The target is FliJ from Eubacteriales, a protein of the bacterial flagellar export apparatus.

Target sequence: MKKFRFQLDTVLRYKTQILDIRLAEHGTALAQVRKQEGVLEQATRNRVACEEEYRQKKAEGLTIADAMKYETGIEVLERTVRREAEKLRELRKLEEEKRARLVEAKQETQSLEKLKDIKRGEYDAAAAKAEEKEIDDLVMARRSAASREQQSV

The site is mostly helical, spanning target residues Gln7 to Lys15 and Gln107 to Lys119. An 80-residue minibinder meets it with helices 1 and 2.

Starting binder: GLEERIEEFRLEMLETARDLAKLHKAEGGLTPATIRTIESIPESALQAFAADNGLTPEQTNAIREKLGPEVAETIEEVAQ

A model of the two together, with the target as the first chain:
């Protein structure tokens, strides 16, 4: 009886290596998104803090020159927030692309693994049937030998 | 010979495509995503077959051009 052999094992091993690559690529992209989320959050807090300080200083009294410095600084912070938000959108787009490729690689390996399981089940059933027939043939040969022996007595 | 091995490979891939199509149909249906998955497996197997038999890119493309439509037809037959 030949051993079970899955004819696409080489392809399955290759697809599994690709899956590992896609897992790593997606993990890196997700980490970049999380890092940029933190950067954007800090930029937003900096802008809000500056706006609060400006409001408090206006209540205390500001020169025109000092008020203009605050307004210029807030404009810089607003531009920073917009820039970091745009970077986050680009990183999320990349993460989505890597996730889609990861899903495709998972589907390919899962399809091949399921097919391999089906083929193994078919092999096991065929092997069991062949063994059962071999036992039946031995029983039949023993009965024929026993019957001839009894007749000669 | 090589021509006999190519024919055997082609027939094995059509059987594989049929088995995978039946598997996916039973589990949730043949969606565009699952069809792409089924089609990718004979292509990956073709690359391995070409490497094992020293096929030129031209020979490999000839097999792909014949096999691709046959795989697609096999999937459609199972979908019916």
């Amino acid at each position: 009886m030949k051993k079970f052999r899955f004819q696409l094992d080489t392809v399955l091993r290759y697809k599994t290596q690709i899956l590992d690559i896609r897992l790593a690529e997606h993990g890196t992209a997700l980490a970049q998104v999380r890092k940029q989320e933190g950067v954007l959050e800090q930029a937003t807090r900096n802008r809000v803090a500056c706006e609060e300080e400006y409001r408090q200083k206006k209540a205390e009294g500001l020169t025109i020159a000092d008020a203009m410095k605050y307004e210029t600084g807030i404009e810089v912070l607003e531009r920073t927030v917009r820039r970091e938000a745009e970077k986050l959108r680009e990183l999320r787009k990349l993460e989505e692309e890597k996730r889609a490729r990861l899903v495709e690689a998972k589907q390919e390996t899962q399809s091949l693994e399921k097919l391999k399981d089906i083929k193994r089940g078919e092999y096991d059933a065929a092997a069991a049937k062949a063994e059962e027939k071999e036992i039946d043939d031995l029983v039949m040969a023993r009965r024929s030998a026993a019957s001839r022996e009894q007749q000669s007595v | 010979g090589l021509e006999e091995r190519i024919e055997e490979f082609r027939l094995e891939m059509l059987e594989t495509a049929r088995d995978l199509a039946k598997l996916h149909k039973a589990e949730g249906g043949l969606t565009p995503a699952t069809i792409r998955t089924i089609e990718s497996i004979p292509e990956s197997a073709l690359q391995a077959f070409a490497a094992d038999n020293g096929l030129t890119p031209e020979q490999t493309n000839a097999i792909r051009e014949k096999l691709g439509p046959e795989v697609a037809e096999t999937i459609e037959e199972v979908a019916q």

All structures here are models, and every outcome is a prediction made from them rather than a measurement. Mutations always refer to the binder.

## Mutant 1

What does p.Glu12Leu + p.His24Leu + p.Gln47Ile do to the starting design? In helix 1, Glu12 grazes target Gln7 and His24 hydrogen-bonds to target Ser111; Gln47, in helix 2, has no lasting target contact.

The mutant comes out ahead in the prediction and becomes the best design so far. Leu12 packs against Gln7, Leu24 only brushes Ser111, and Ile47 makes no stable contact. Better packing at position 12 may help, but the mutations cannot be credited separately.

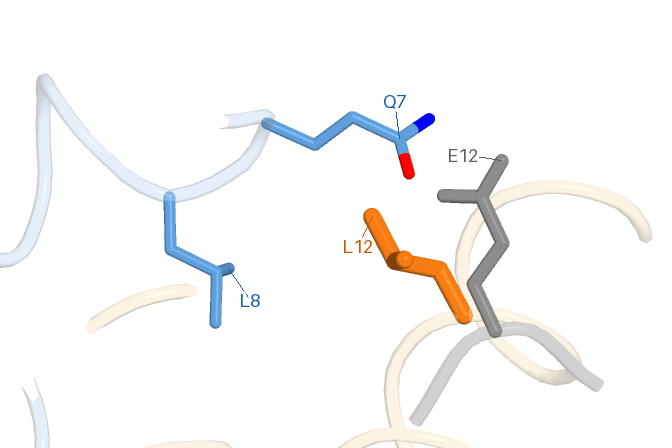
Binder p.Glu12Leu near target Gln7 and Leu8, with the old side chain gray, the new one orange and target residues blue. Throughout, dashed lines are the polar contacts of just the one model drawn; the text follows the consensus of the predictions, so the two can differ.

## Mutant 2

How does p.Leu24Thr + p.Thr37Arg fare? Leu24 skims target Ser111, while Thr37 in helix 2 rests against target Gln107 and Glu108.

Computed binding goes down, so the pair is dropped. Thr24 loses touch with the target, Arg37 keeps its packing and hydrogen-bonds to Gln107, and binder Leu23 shifts from target Lys114 to Ile118. That shift hints at a disturbed fit, which either mutation could cause.

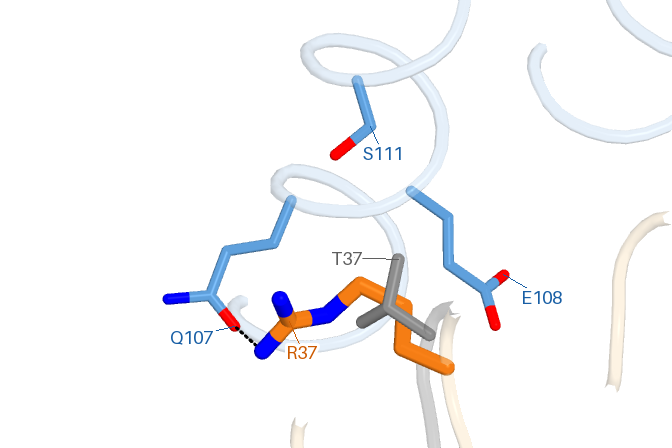
Binder p.Thr37Arg with target Gln107, Glu108 and Ser111.

## Mutant 3

What follows from p.Ser44Thr + p.Ala48Phe in helix 2? Ser44 lies against target Tyr14 and hydrogen-bonds to target Lys15; Ala48 has no regular partner.

The pair is computed to be favorable and is carried forward. Thr44 keeps the hydrogen bond and packs against target Val11, Tyr14 and Lys15, while Phe48 reaches target Thr10 and Tyr14. Together, the added methyl group and aromatic ring probably bury more nonpolar surface.

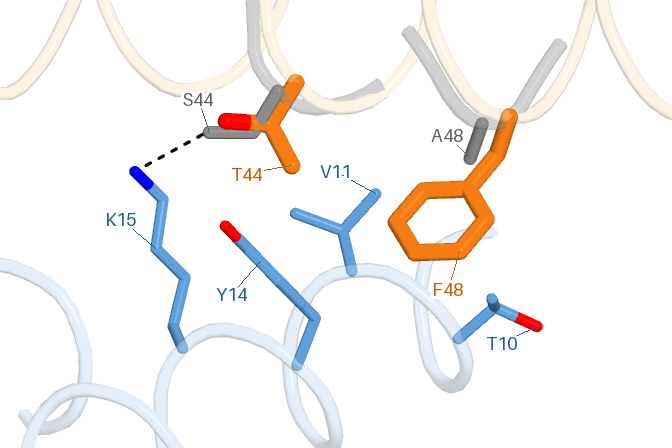
Binder p.Ser44Thr + p.Ala48Phe with target Thr10, Val11, Tyr14 and Lys15.

## Mutant 4

Does p.Pro42Leu matter, given that Pro42 in helix 2 has no consistent target contact?

It ranks better in the prediction and is kept. Leu42 has no target partner either, but binder Ser40 gains a hydrogen bond to target Lys15, and binder Ile41 now packs against target Glu108. Proline lacks the backbone NH used in helical hydrogen bonding, so replacing it may let its neighbors settle.

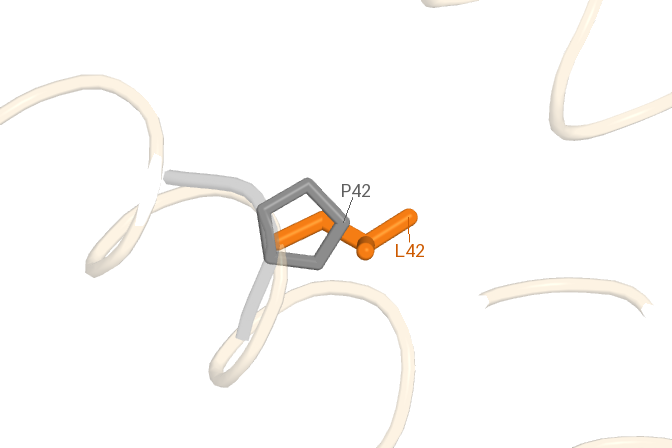
Binder p.Pro42Leu, with no target residue near enough to draw.

## Mutant 5

What happens with p.Leu20Arg? Leu20 in helix 1 sits against target Ser111 and Leu115.

Computed binding falls sharply, and Leu20 stays. Arg20 hydrogen-bonds to Ser111 but loses Leu115. Binder Glu27 and Thr37 stop packing against target Lys114 and Gln107, respectively, and binder Glu15 nears the like charge of target Glu122. A long, charged side chain seems a poor substitute for hydrophobic packing here.

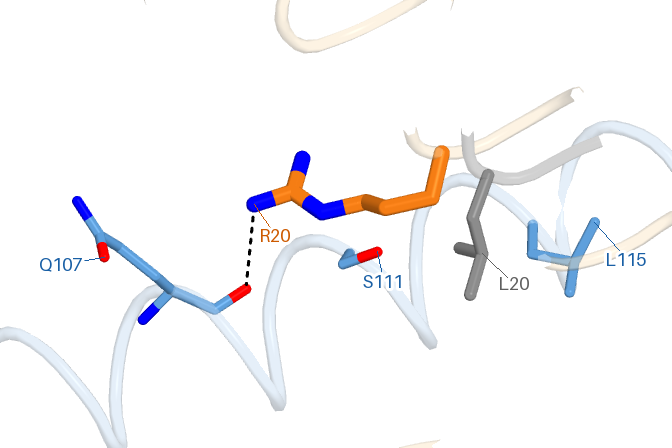
Binder p.Leu20Arg with target Gln107, Ser111 and Leu115.

## Mutant 6

What is the effect of p.Leu12Phe + p.Thr37Phe? Leu12 contacts target Gln7, and Thr37 contacts target Gln107 and Glu108.

This mutant comes out behind in the prediction and is set aside. Phe12 adds target Leu8 and Phe37 adds target Glu104, but binder Thr16 loses Leu8 and binder Ile41 loses Glu108. One or both rings may crowd out their neighbors.

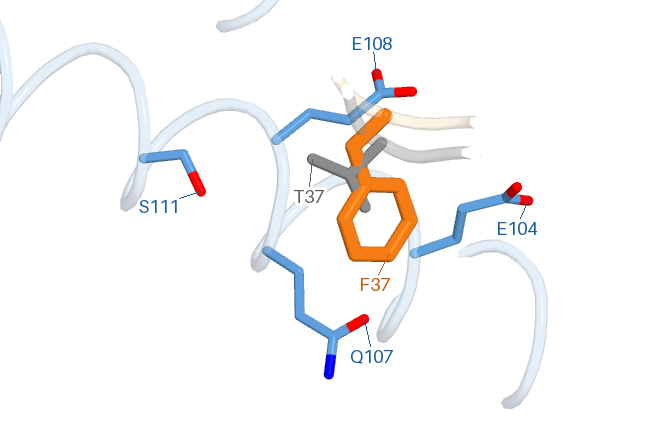
Binder p.Thr37Phe with target Glu104, Gln107, Glu108 and Ser111.

## Mutant 7

What does p.Ser40Thr change? Ser40 in helix 2 hydrogen-bonds to target Lys15 and Glu108.

Computed binding holds about level, and Ser40 is retained. Thr40 packs against Glu108 without either hydrogen bond, suggesting that those bonds contribute little or that packing compensates.

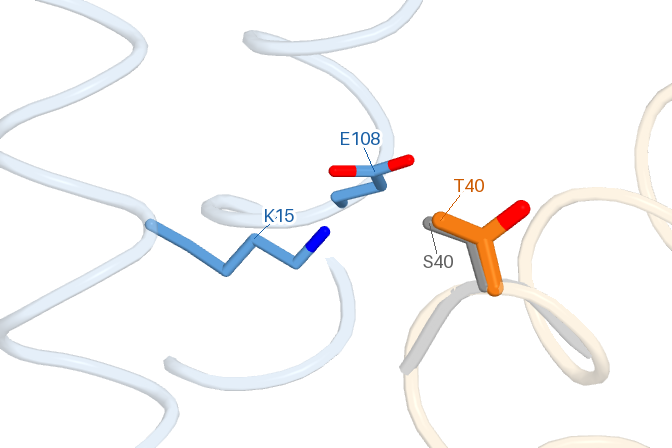
Binder p.Ser40Thr with target Lys15 and Glu108.

## Mutant 8

How does p.Glu15Tyr compare, when Glu15 in helix 1 forms a salt bridge with target Lys119?

It ranks about the same in the prediction and is not adopted. Tyr15 finds no lasting contact. The bridge may be dispensable because binder Asp19 also pairs with Lys119.

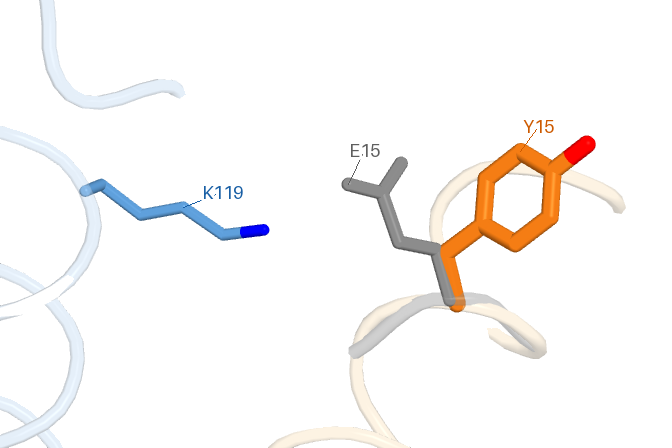
Binder p.Glu15Tyr with target Lys119.

## Mutant 9

Where does p.Thr16Val + p.Ser40Ala land? Thr16 in helix 1 leans on target Leu8, and Ser40 hydrogen-bonds to target Lys15 and Glu108.

The pair is computed to be neutral and is left behind. Val16, shaped much like threonine, keeps Leu8, while Ala40 simply rests against Glu108. Neither hydroxyl appears essential.

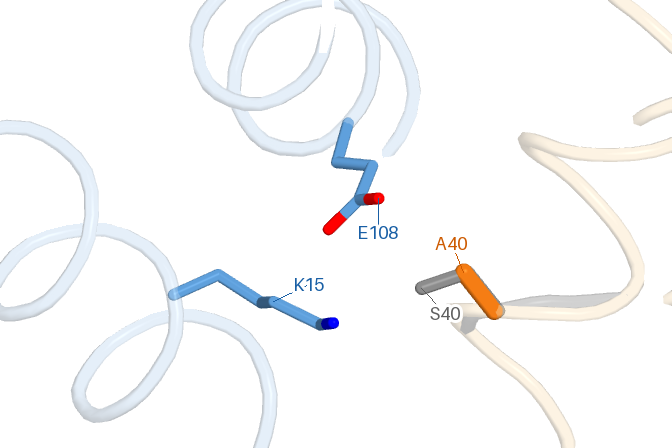
Binder p.Ser40Ala with target Lys15 and Glu108.

## Mutant 10

What comes of p.Glu27Leu + p.Phe48Tyr? Glu27 in helix 1 packs against target Lys114 and forms a salt bridge with it; Phe48 covers target Thr10 and Tyr14.

Computed binding hardly moves, so neither is kept. Leu27 loses the bridge but keeps the packing, presumably along lysine's hydrocarbon stem. Tyr48 offers a similar ring to the same partners.

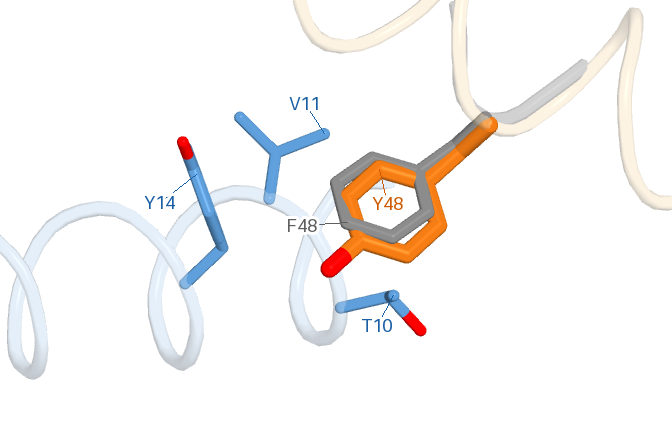
Binder p.Phe48Tyr with target Thr10, Val11 and Tyr14.

## Mutant 11

How does p.Glu15Thr perform in place of the glutamate paired with target Lys119?

The prediction is essentially a tie, and Glu15 remains. Thr15 only grazes Lys119. As with tyrosine, an uncharged side chain seems acceptable here.

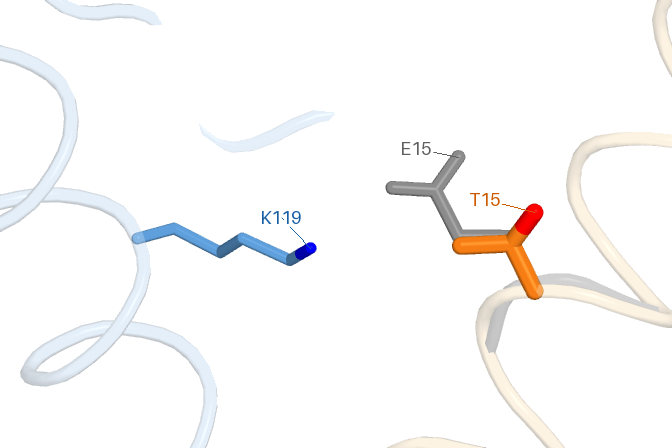
Binder p.Glu15Thr with target Lys119.

## Mutant 12

What about p.Glu15Lys + p.Ile41Phe? Glu15 pairs with target Lys119, and Ile41 in helix 2 nestles against target Glu108 and Leu112.

The combination is computed to be strongly unfavorable and is discarded. Lys15 of the binder puts positive charge near Lys119. Phe41 keeps Leu112 but trades Glu108 for target Leu8 and Val11, and binder Thr37 loses target Gln107. Since merely removing the bridge was tolerated, repulsion, the ring's bulk or both are likelier causes.

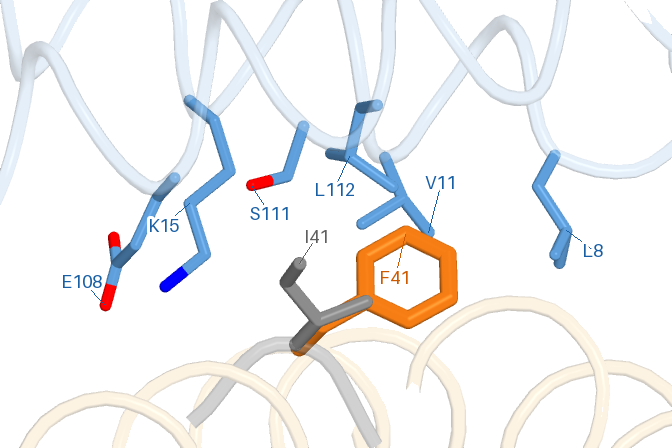
Binder p.Ile41Phe with target Leu8, Val11, Glu108 and Leu112.

## Mutant 13

How does helix 1 respond to p.Leu20Ile + p.Leu23Gln + p.Leu24Ile? Leu20 meets target Ser111 and Leu115, Leu23 meets target Lys114, and Leu24 brushes target Gln107 and Ser111.

Computed binding is little changed, and the leucines stay. Ile20 keeps both partners, Gln23 touches Lys114 and target Ile118, and Ile24 skims Ser111. Largely preserved packing probably explains this.

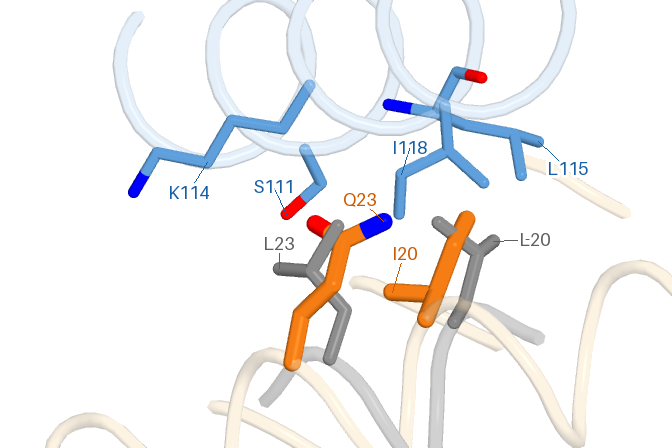
Binder p.Leu20Ile and p.Leu23Gln with target Ser111, Lys114, Leu115 and Ile118.

## Mutant 14

What does shortening two acidic side chains with p.Asp19Ala + p.Glu27Asp do? Asp19 in helix 1 packs against target Leu115 and pairs with target Lys119; Glu27 both packs and pairs with target Lys114.

The mutant comes out even in the prediction and goes no further. Ala19 loses its bridge and scarcely reaches Leu115, while Asp27 keeps only its bridge. Binder Glu15 may suffice as a partner for Lys119.

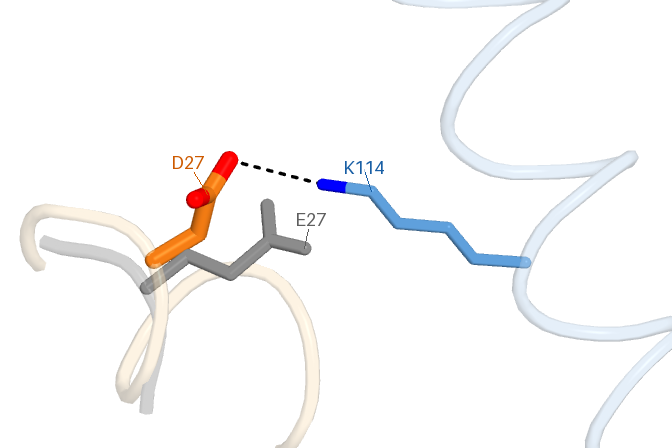
Binder p.Glu27Asp with target Lys114.

## Mutant 15

How does p.Ser40Leu + p.Thr44Phe rank? Ser40 hydrogen-bonds to target Lys15 and Glu108; Thr44 also bonds to Lys15 and packs against it and target Val11 and Tyr14.

It ranks worse in the prediction and is dropped. Leu40 lies against target Glu104 and Glu108, Phe44 keeps Tyr14 and Lys15 but loses Val11, and both positions give up their hydrogen bonds. Ser40's bonds were dispensable earlier, so added bulk or the lost Thr44 hydroxyl is the likelier cost.

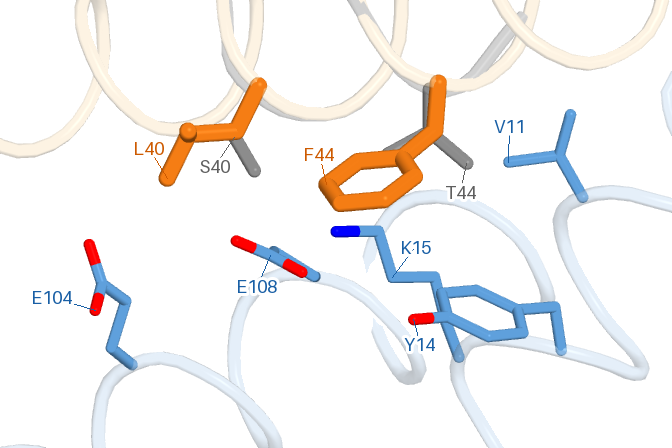
Binder p.Ser40Leu + p.Thr44Phe with target Val11, Tyr14, Lys15, Glu104 and Glu108.

## Mutant 16

What does p.Leu20Ile do alone, at the position touching target Ser111 and Leu115?

It is computed to be about neutral, and Leu20 is retained. Ile20 loses Ser111 but holds Leu115, while binder Leu23 and Phe48 pick up target Ile118 and Val11, respectively. Set beside the arginine result, this suggests that hydrophobic contact with Leu115 is what counts.

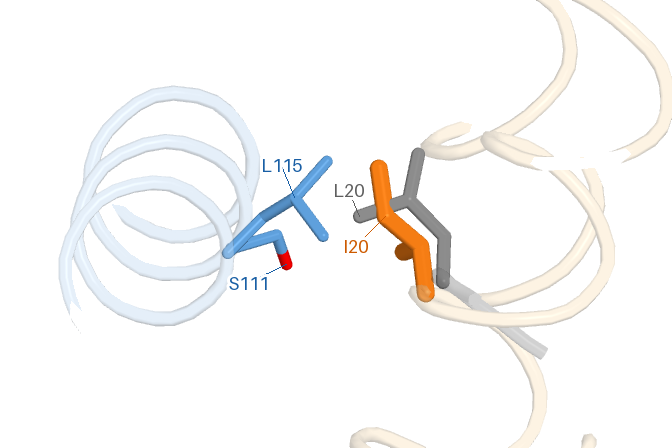
Binder p.Leu20Ile with target Ser111 and Leu115.

## Mutant 17

What results from p.Glu27Gln + p.Thr74Ile? Glu27 packs and pairs with target Lys114, whereas Thr74 in helix 3 has no stable target contact.

Computed binding stays much the same, and neither is adopted. Gln27 keeps the packing without the bridge, and Ile74 gains no partner. Again, the charge at position 27 seems optional.

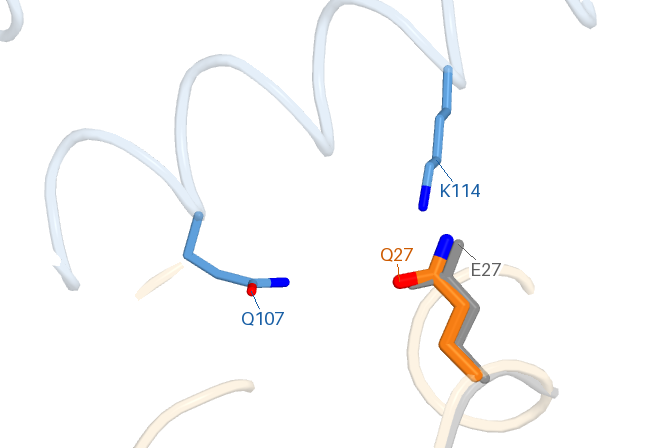
Binder p.Glu27Gln with target Gln107 and Lys114.

## What the target favors

The best design overall is mutant 4, carrying p.Glu12Leu + p.His24Leu + p.Pro42Leu + p.Ser44Thr + p.Gln47Ile + p.Ala48Phe. It ranks far better than the start in the prediction, and its interface is modelled with confidence.

Final binder: GLEERIEEFRLLMLETARDLAKLLKAEGGLTPATIRTIESILETALIFFAADNGLTPEQTNAIREKLGPEVAETIEEVAQ

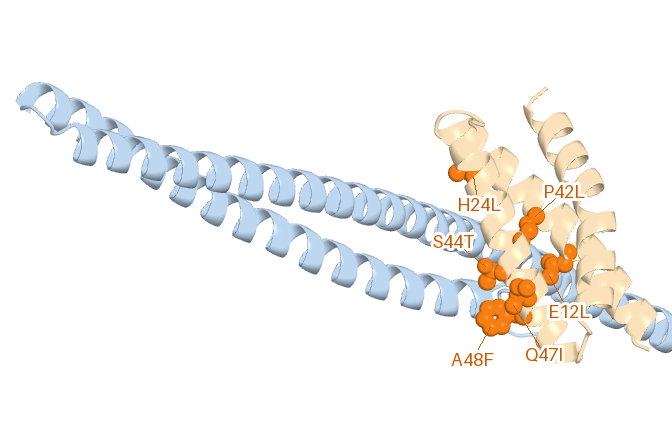
The final complex, with the target pale blue, the binder pale orange and side chains that differ from the start as orange spheres.

On binder helix 1, the predictions favor leucine or isoleucine at position 20 against target Leu115, flanked by Leu12 on target Gln7 and threonine or valine at 16 on target Leu8. The salt bridges from binder positions 15, 19 and 27 each appear expendable, though Lys119 of the target was never deprived of both its partners.

On helix 2, they favor Thr37 and Ile41 near target Glu108, a small residue at 40, and leucine over proline at 42. Threonine at 44, bonded to target Lys15, and an aromatic ring at 48 together cover the patch around target Tyr14.

The predictions argue most clearly against arginine at binder position 20. Lysine at 15, phenylalanine at 12, threonine at 24 and bulky residues at 37, 40, 41 or 44 also merit caution, although each was tested only alongside another mutation.